# Swapping side chains in a minibinder against a bacterial repressor

Our target is the glycine cleavage system transcriptional repressor from Gammaproteobacteria.

Here is the target sequence: MKQDLVITFIGSDRPGIVQDMSQRVTAHGGNWLESQMTRLAGKFAGVARVSVSEPGFEALVQDLNAIPGMTFILDAPEKVVEDLRASAFSLNIVGPDRPGILAEITSALAEQGVNLVDLTTEVGPAPMTGVLTFFAEVAILVPAETEMETVHAQLNRISDDLGVDIHSDSGEMSAP

And here is the starting minibinder: SREVLRIIWRAAKASFRKGLPVGQIAAIMRDVYEALREAETLLDFYRRAERILRENGASFYDQ

Folding the sequences together gives this model.
Amino acid sequence: MKQDLVITFIGSDRPGIVQDMSQRVTAHGGNWLESQMTRLAGKFAGVARVSVSEPGFEALVQDLNAIPGMTFILDAPEKVVEDLRASAFSLNIVGPDRPGILAEITSALAEQGVNLVDLTTEVGPAPMTGVLTFFAEVAILVPAETEMETVHAQLNRISDDLGVDIHSDSGEMSAP
Amino acid sequence: SREVLRIIWRAAKASFRKGLPVGQIAAIMRDVYEALREAETLLDFYRRAERILRENGASFYDQ
């Protein structure tokens, strides 16, 4: 029986460390499915999702912990509450750029109880007008008890108050 | 799911980039994994993870 493990790793960066980790996963019959990493000042940290057979889990844990200069935190998150009514979805926000526009947007979202999961921003001239324009793509989590029409009304209010266009975009949760 | 992994990653990233000691980051992540086991919804998990970060001087919103 295979199960997914989520592995947090932190340590000293060195050439081949990711290969070393992945080879140990494979040696215990596991499969490295996806990962995210960040590096800072000769150190790195990351999270990986790995599938492994249950009998191999403890041996893998021991083997990974034997890597010098690395700390691992492993768990088998067996429970994910899949609430199809609770969703992360994307907003696209467009408007004239001005100092503090991002802080205004994030404050307005927070006041409405909207939780930001991710944010990507860009400033540049609009294709048709050349006007310096703020662009953002925002991933948000909507509370399970929240009516989507209430969320849309809140977004429309923010749009009007700040003078920006907000478009909710298709994400995983917008599909039937 | 992708959203669960994303939240776990953001917690690890936030604590790491805050410069917390490795032992403290490890403790945070153990608490985050426990929060996942206890959470009733994805939003509940997200809120618990932010609380754990804030108790340790970090936040999803530090960047």
């Amino acid at each position: 029986m295979k199960q997914d493990l989520v592995i947090t790793f932190i340590g000293s960066d060195r050439p081949g460390i990711v290969q070393d980790m992945s080879q140990r996963v494979t040696a215990h019959g596991g499969n490295w499915l996806e990962s995210q990493m960040t590096r800072l000042a000769g150190k790195f940290a990351g999270v990986a999702r790995v599938s492994v057979s249950e009998p191999g889990f403890e041996a893998l844990v021991q083997d990974l912990n034997a890597i010098p200069g690395m700390t691992f935190i492993l768990d088998a998150p067996e429970k994910v509450v899949e609430d199809l009514r609770a969703s992360a979805f994307s907003l696209n926000i467009v408007g004239p750029d001005r100092p503090g526009i991002l802080a205004e947007i994030t404050s307005a979202l927070a006041e409405q109880g909207v939780n930001l999961v991710d944010l990507t921003t860009e400033v540049g001239p609009a294709p048709m007008t050349g006007v310096l324009t703020f662009f953002a793509e925002v991933a948000i989590l909507v509370p399970a008890e929240t009516e989507m029409e209430t969320v849309h009304a809140q977004l429309n209010r923010i749009s009007d108050d700040l003078g920006v266009d907000i478009h909710s975009d298709s994400g995983e949760m917008s599909a039937p | 799911s992708r959203e669960v992994l994303r939240i776990i990653w953001r917690a690890a990233k936030a604590s790491f980039r805050k410069g917390l000691p490795v032992g403290q980051i490890a403790a945070i992540m153990r608490d985050v994994y426990e929060a996942l086991r206890e959470a009733e919804t994805l939003l509940d998990f997200y809120r618990r993870a932010e609380r754990i970060l804030r108790e340790n001087g970090a936040s999803f919103y530090d960047q």

All the structures and binding effects we discuss are computed, and none is measured.

## Phe16→Leu + Ala27→Ser

The bottom line on Phe16→Leu + Ala27→Ser is that predicted binding is about unaffected. In the binder's first helix, Phe16 spreads over the target's Thr38, Leu40, Lys43, Phe44 and Ala45. Leucine keeps only Leu40 and Lys43, and position 27 makes no steady contact either way. So the aromatic ring seems dispensable, but we keep the starting design.

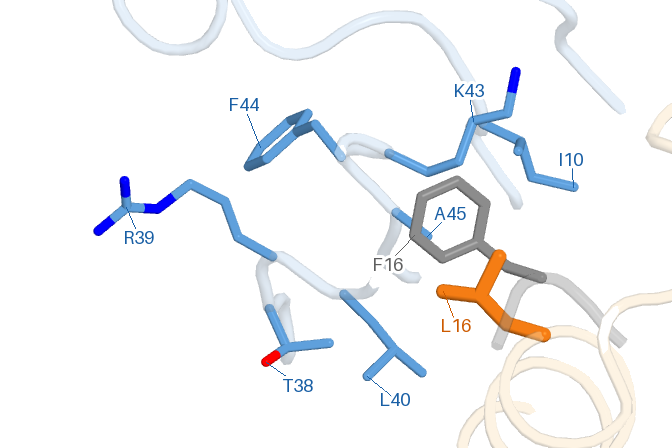
Phe16→Leu beside the target's Thr38, Leu40, Lys43 and Ala45, with the old side chain gray, the new one orange and target residues blue. Throughout, dashed lines are the polar contacts of just the one model drawn; the text counts only contacts that most of the models share.

## Ile8→Pro + Glu38→Asp + Leu43→Phe

Set against the starting design, this mutant is predicted to be a far weaker binder. Ile8 normally rests on the target's Val6 and Val47, and Leu43 on its Asn115, Leu141 and Pro143, while Glu38 has no steady partner. The mutant cannot be placed reliably, so we have no new contacts to read. Proline, which disrupts helical hydrogen bonding, is a natural suspect.

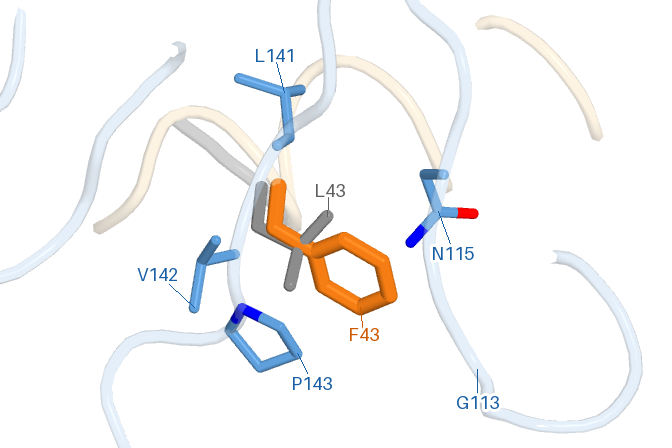
Leu43→Phe, laid onto the earlier design's pose, near the target's Asn115, Leu141 and Pro143.

## Trp9→Ile + Arg10→Tyr

Carrying Trp9→Ile + Arg10→Tyr, the modelled complex appears less stable, and its geometry is uncertain. Trp9 covers the target's Gln36, Met37, Thr38, Gly46 and Val47, and Arg10 hydrogen-bonds to the target backbone at Leu116 and Val117. Isoleucine probably cannot cover so broad a strand surface, though either swap could be responsible.

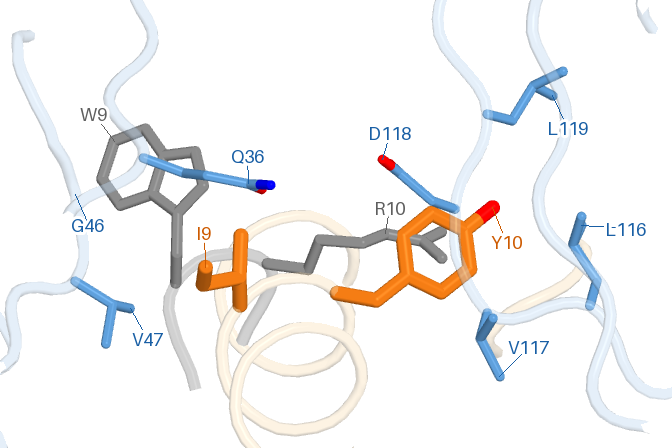
Trp9→Ile + Arg10→Tyr, with the target's Gln36, Val47, Leu116 and Val117.

## Glu3→Met + Leu5→Phe + Glu40→Leu

Predicted binding after these three swaps is about the same. Glu3 only grazes the target's Ala88, whereas methionine settles against Ala88, Val117, Ala139 and Leu141. Phe5 gives up the target's Val6 but adds Ser35, Ala48 and Arg49, and position 40 stays peripheral. Notice that touching more of the target need not pay. We leave these swaps behind.

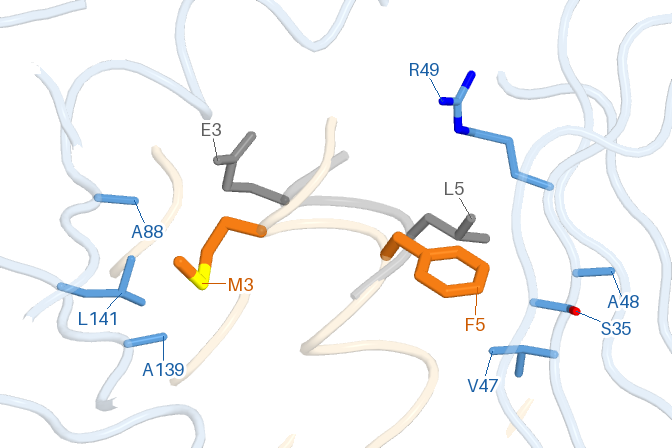
Leu5→Phe + Glu3→Met, with the target's Val47, Arg49, Ala88 and Leu141.

## Glu3→Lys + Ile8→Val

This pair is predicted to destabilize the complex severely, leaving no trustworthy arrangement. Glu3 has little contact to lose, while valine shortens the side chain facing the target's Val6 and Val47, and suits a helix less well. Both mutants that replace Ile8 fare badly, which suggests it matters, although neither changes it alone.

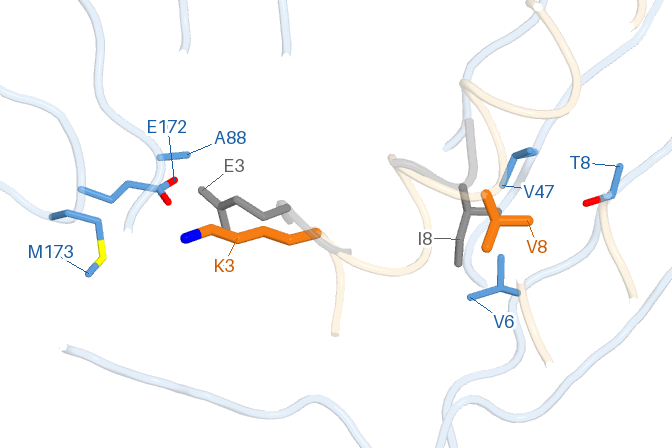
Ile8→Val + Glu3→Lys, laid onto the earlier design's pose, near the target's Val6, Val47 and Ala88.

## Ala26→Leu + Tyr61→Trp

The verdict on Ala26→Leu + Tyr61→Trp is much poorer predicted binding, with no dependable placement on the target. Ala26, in the binder's second helix, touches the target's Ile73, and Tyr61, in its tail, touches Leu116. Both swaps add bulk at an existing contact, so crowding is plausible, but we cannot say where.

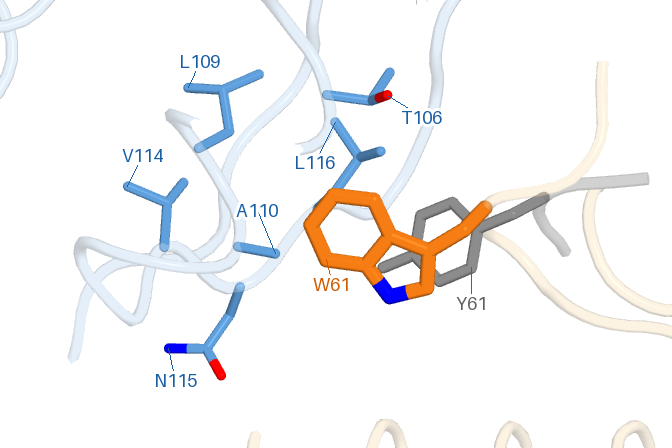
Tyr61→Trp, with the target's Leu109, Ala110 and Leu116.

## Arg2→Lys + Lys13→Glu + Met29→Phe

Compared with the starting design, this mutant is expected to be a weaker binder. Phe29 keeps methionine's contact with the target's Thr8 and adds Ile73. Lys2 brushes the target's Glu34, Glu13 loses a faint touch on Thr38, and the binder's Tyr61 leaves Leu116. The rigid ring or the charge reversal may be costly, but the contacts do not settle it.

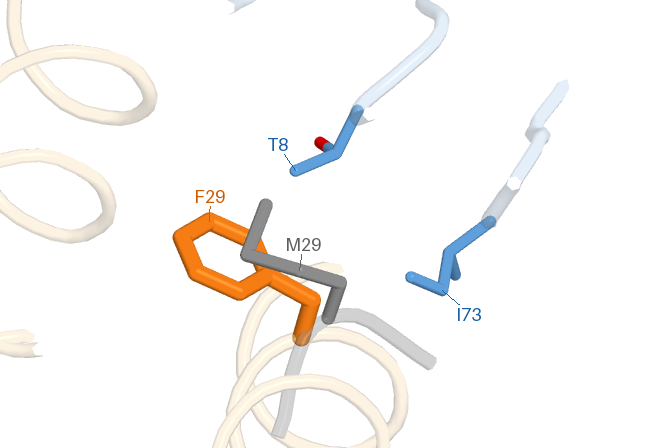
Met29→Phe beside the target's Thr8 and Ile73.

## Ala12→Leu + Tyr61→Phe

With Ala12→Leu + Tyr61→Phe, the modelled complex appears more stable. Ala12, in the first helix, hardly reaches the target's Thr8 and Val47. Leucine packs against both, and against Ile10, Ala45 and Gly46 too. Phe61 holds the target's Leu116 just as tyrosine does. Filling a largely nonpolar gap at position 12 is the likelier explanation, though the swaps are not separated. We carry both forward.

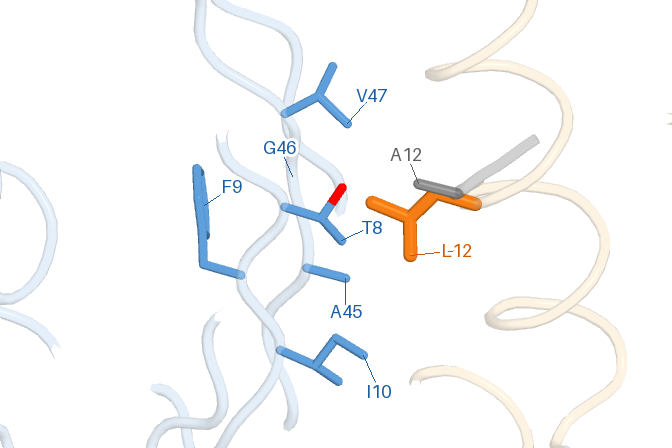
Ala12→Leu among the target's Thr8, Ile10, Ala45, Gly46 and Val47.

## Ile7→Leu + Phe16→Met + Ala26→Gln

Binding after these swaps is predicted to be weaker than in the best design so far. Leu7 loses a light touch on the target's Val117 and Leu141, Met16 keeps only Leu40 and Ala45, and Gln26 adds Thr71 to Ile73. A smaller footprint at 16 is tolerated with leucine, so look also at the binder's Leu12. It slips off the target's Ile10 and Val47, perhaps undoing useful packing.

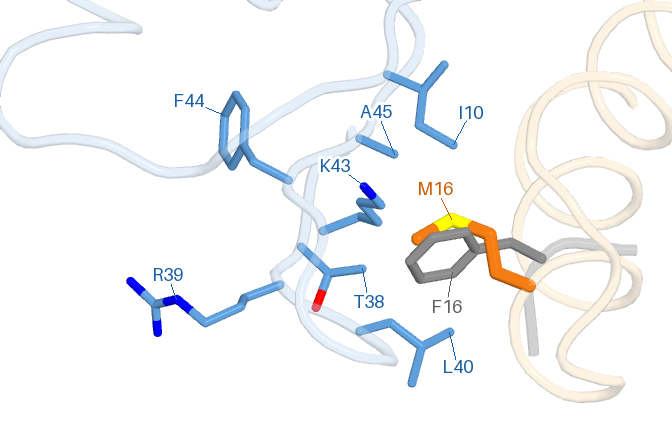
Phe16→Met, with the target's Thr38, Leu40, Lys43 and Ala45.

## Phe16→Asn + Leu42→Ile + Tyr46→Phe

The computed outcome here is a greatly destabilized complex, with no reliable structure. Asparagine brings a polar group to the patch around the target's Leu40 and Ala45. In the binder's third helix, isoleucine reshapes a contact with the target's Leu141, and phenylalanine lacks the hydroxyl that Tyr46 offers the backbone of the target's Leu116. Any of these could hurt.

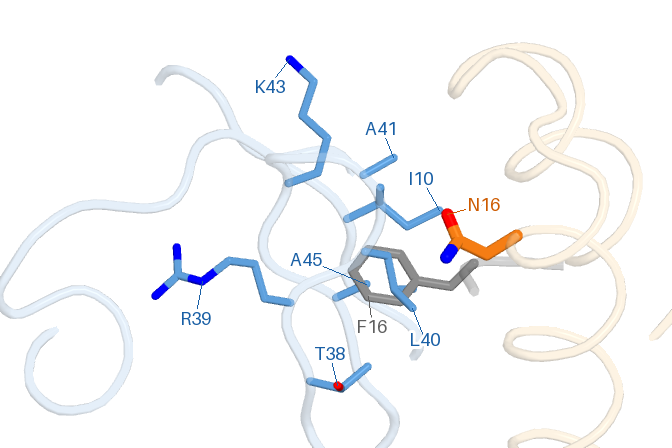
Phe16→Asn near the target's Thr38, Leu40, Lys43 and Ala45.

## Tyr33→His + Leu43→Asp

For Tyr33→His + Leu43→Asp, the bottom line is improved predicted binding. Histidine, in the second helix, retains tyrosine's packing on the target's Val6, Ile73 and Asp75 and its hydrogen bond to Thr8, and adds a bond to Asp75. Asp43 stays against the target's Pro143 and hydrogen-bonds to Asn115, which leucine merely touches. Each seems to answer a polar neighbor with a polar partner, and both join the best design so far.

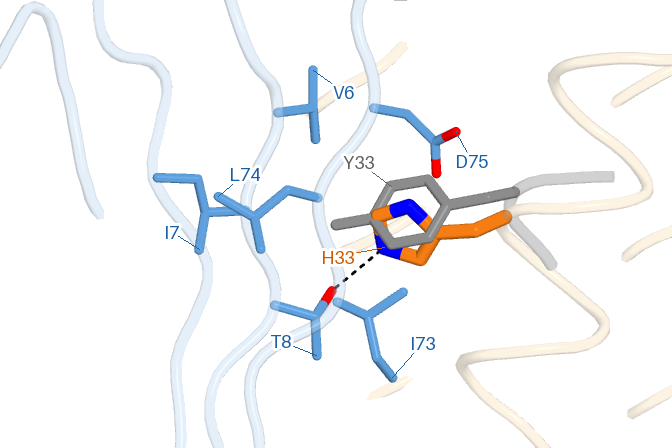
Tyr33→His, with the target's Val6, Thr8, Ile73 and Asp75.

## Ile7→Tyr + Trp9→Asn

Set against the best design so far, this mutant is a far weaker binder in the model. Tyr7 only skims the target's Val117. Asn9 gains a hydrogen bond to the target's Gln36 and still touches Val47, but abandons Met37 and Thr38. As with isoleucine, a smaller residue at 9 accompanies a loss, suggesting that a hydrogen bond cannot replace tryptophan's broad face.

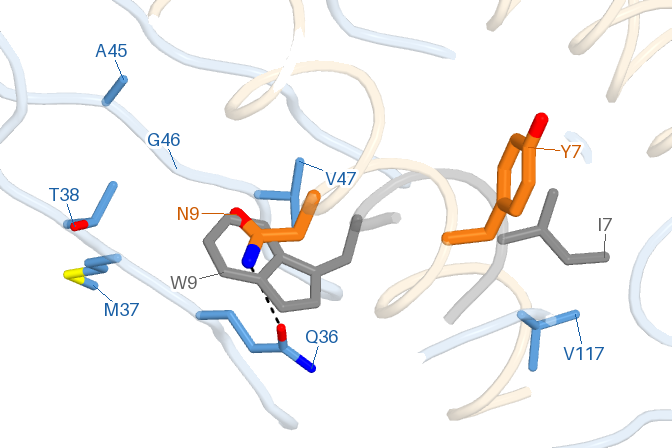
Trp9→Asn + Ile7→Tyr, with the target's Gln36, Met37, Thr38, Val47 and Val117.

## Glu3→Trp + Arg10→Ala + Phe16→Leu

Carrying these three swaps, the complex is predicted to be more stable. Trp3 extends glutamate's contact with the target's Ala88 to Val117 and Ile140. Ala10 still touches the target's Val117, and arginine's bond to that backbone is already absent by this stage. Leu16 keeps only the target's Ala45. New nonpolar packing by Trp3 may help, but methionine also packs there in a mutant with no net gain, so the credit stays shared. We keep all three.

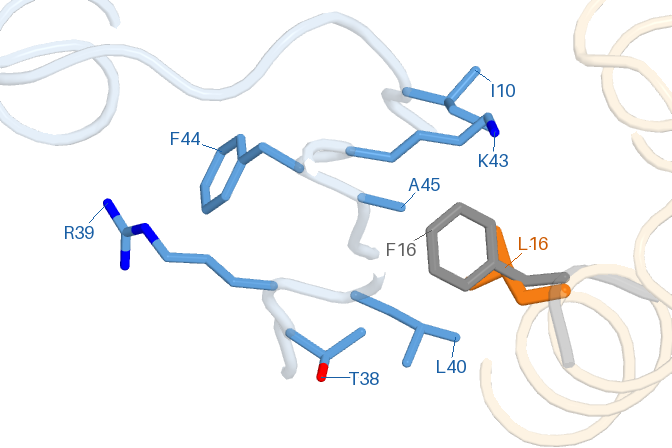
Phe16→Leu, with the target's Thr38, Leu40, Lys43 and Ala45.

## Leu5→Ile + Leu42→Lys

Predicted binding after Leu5→Ile + Leu42→Lys is weaker. Ile5 keeps the target's Val47 but trades Glu34 and Ala48 for Val6. Leu42 lies against the target's Leu141, which lysine only brushes. A charged side chain is probably a poor match for that nonpolar partner, though the altered branching at 5 may contribute.

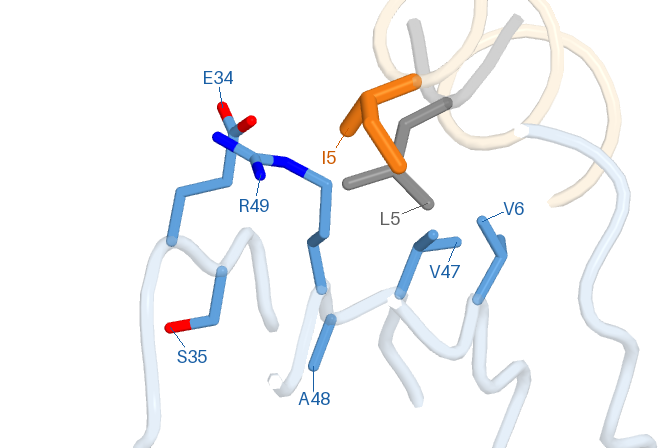
Leu5→Ile beside the target's Val6, Glu34, Val47 and Ala48.

## Asp43→Trp + Phe61→Ser

In the calculation, this pair destabilizes the complex. Trp43 spreads over the target's Asn115, Leu141, Val142 and Pro143, but loses the hydrogen bond to Asn115. Phe61 nestles against the target's Leu109, Ala110 and Leu116, and serine holds none of them. The added bulk at 43 apparently cannot make up for these losses.

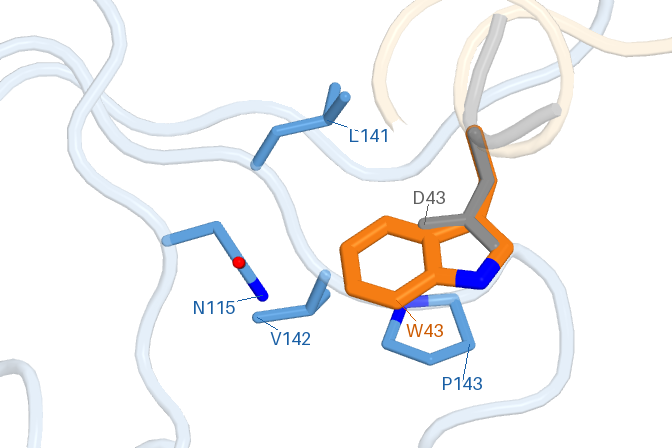
Asp43→Trp, with the target's Asn115, Leu141, Val142 and Pro143.

## Leu16→Ala + Met29→Glu + Ala39→Leu

The bottom line on this trio is much poorer predicted binding, without a credible docked structure. Alanine shortens the side chain touching the target's Ala45, and glutamate puts a charge where Met29 meets the target's Thr8. Ala39 sits in a loop with no steady target contact. Burying a charge and thinning the packing are both plausible causes.

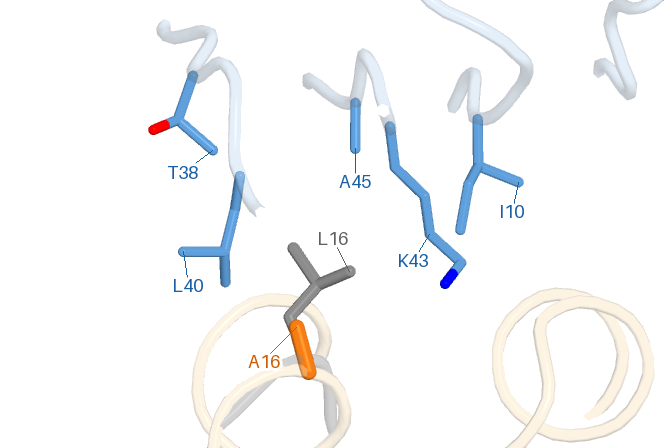
Leu16→Ala, laid onto the earlier design's pose, near the target's Leu40, Lys43 and Ala45.

## Gln24→Glu + His33→Phe + Tyr46→Phe

Next to the best design so far, this mutant is predicted to be a far weaker binder. Position 24 has no steady contact before or after. Phe33 still touches the target's Val6, Ile73 and Asp75 but cannot hydrogen-bond to Thr8. Phe46 loses both the packing and the backbone bond with the target's Leu116. The rings remain and their polar groups go, so those groups probably matter.

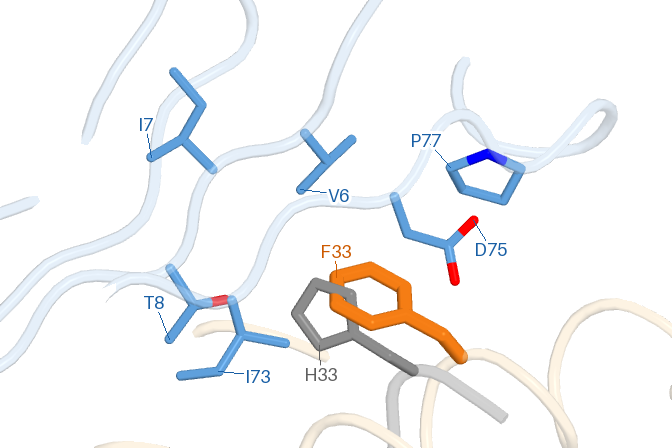
His33→Phe, with the target's Val6, Thr8, Ile73 and Asp75.

## Glu40→Arg + Tyr46→Trp

With Glu40→Arg + Tyr46→Trp, the modelled complex appears about as stable as the best design so far. Position 40 just grazes the target's Val81 with either charge. Trp46 drops the target's Val117 but keeps Asn115, Leu116 and Leu141, along with the backbone bond to Leu116. Tryptophan, unlike phenylalanine, can donate that bond, which may be why it is tolerated. We adopt neither swap.

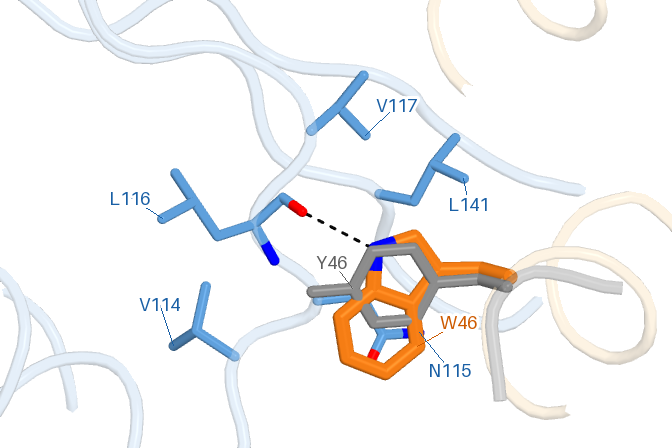
Tyr46→Trp, with the target's Asn115, Leu116, Val117 and Leu141.

## What this target wants from a binder

The best design overall carries Glu3→Trp + Arg10→Ala + Ala12→Leu + Phe16→Leu + Tyr33→His + Leu43→Asp + Tyr61→Phe. It is predicted to bind far better than the starting design, with a confidently modelled interface.

Here is its sequence: SRWVLRIIWAALKASLRKGLPVGQIAAIMRDVHEALREAETLDDFYRRAERILRENGASFFDQ

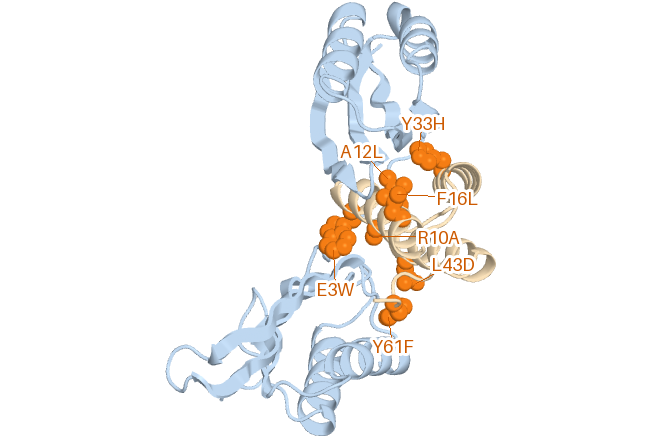
The whole final complex, with the target pale blue, the binder pale orange and the side chains that differ from the start as orange spheres.

Because swaps always come in groups, our lessons about single positions are inferences. On the target strands bearing Thr8, Gln36 and Val47, the predictions favor broad nonpolar cover, from the binder's Trp9 flanked by Leu5, Leu12 and Met29, with leucine or phenylalanine at 16. Around the target's Ala88, Val117 and Leu141, they favor the binder's Trp3 and Leu42, with alanine sufficient at 10. Phe61 suits the target's Leu109, Ala110 and Leu116.

The predictions also favor well-placed polar partners. The binder's His33 bonds to the target's Thr8, Asp43 to its Asn115, and a donor ring at 46, tyrosine or tryptophan, to its Leu116 backbone. The binder's Lys13 and Arg37 form salt bridges with the target's Asp118 and Asp75, respectively.

They argue against shrinking the binder's Trp9, replacing Ile8 with proline or valine, enlarging Ala26, putting charge at 29 or 42, or leaving 33 and 46 unable to hydrogen-bond. At 16 they disfavor very small or polar side chains, and at 43 a bulky aromatic. What they favor is nonpolar packing that fits, with those hydrogen bonds kept intact.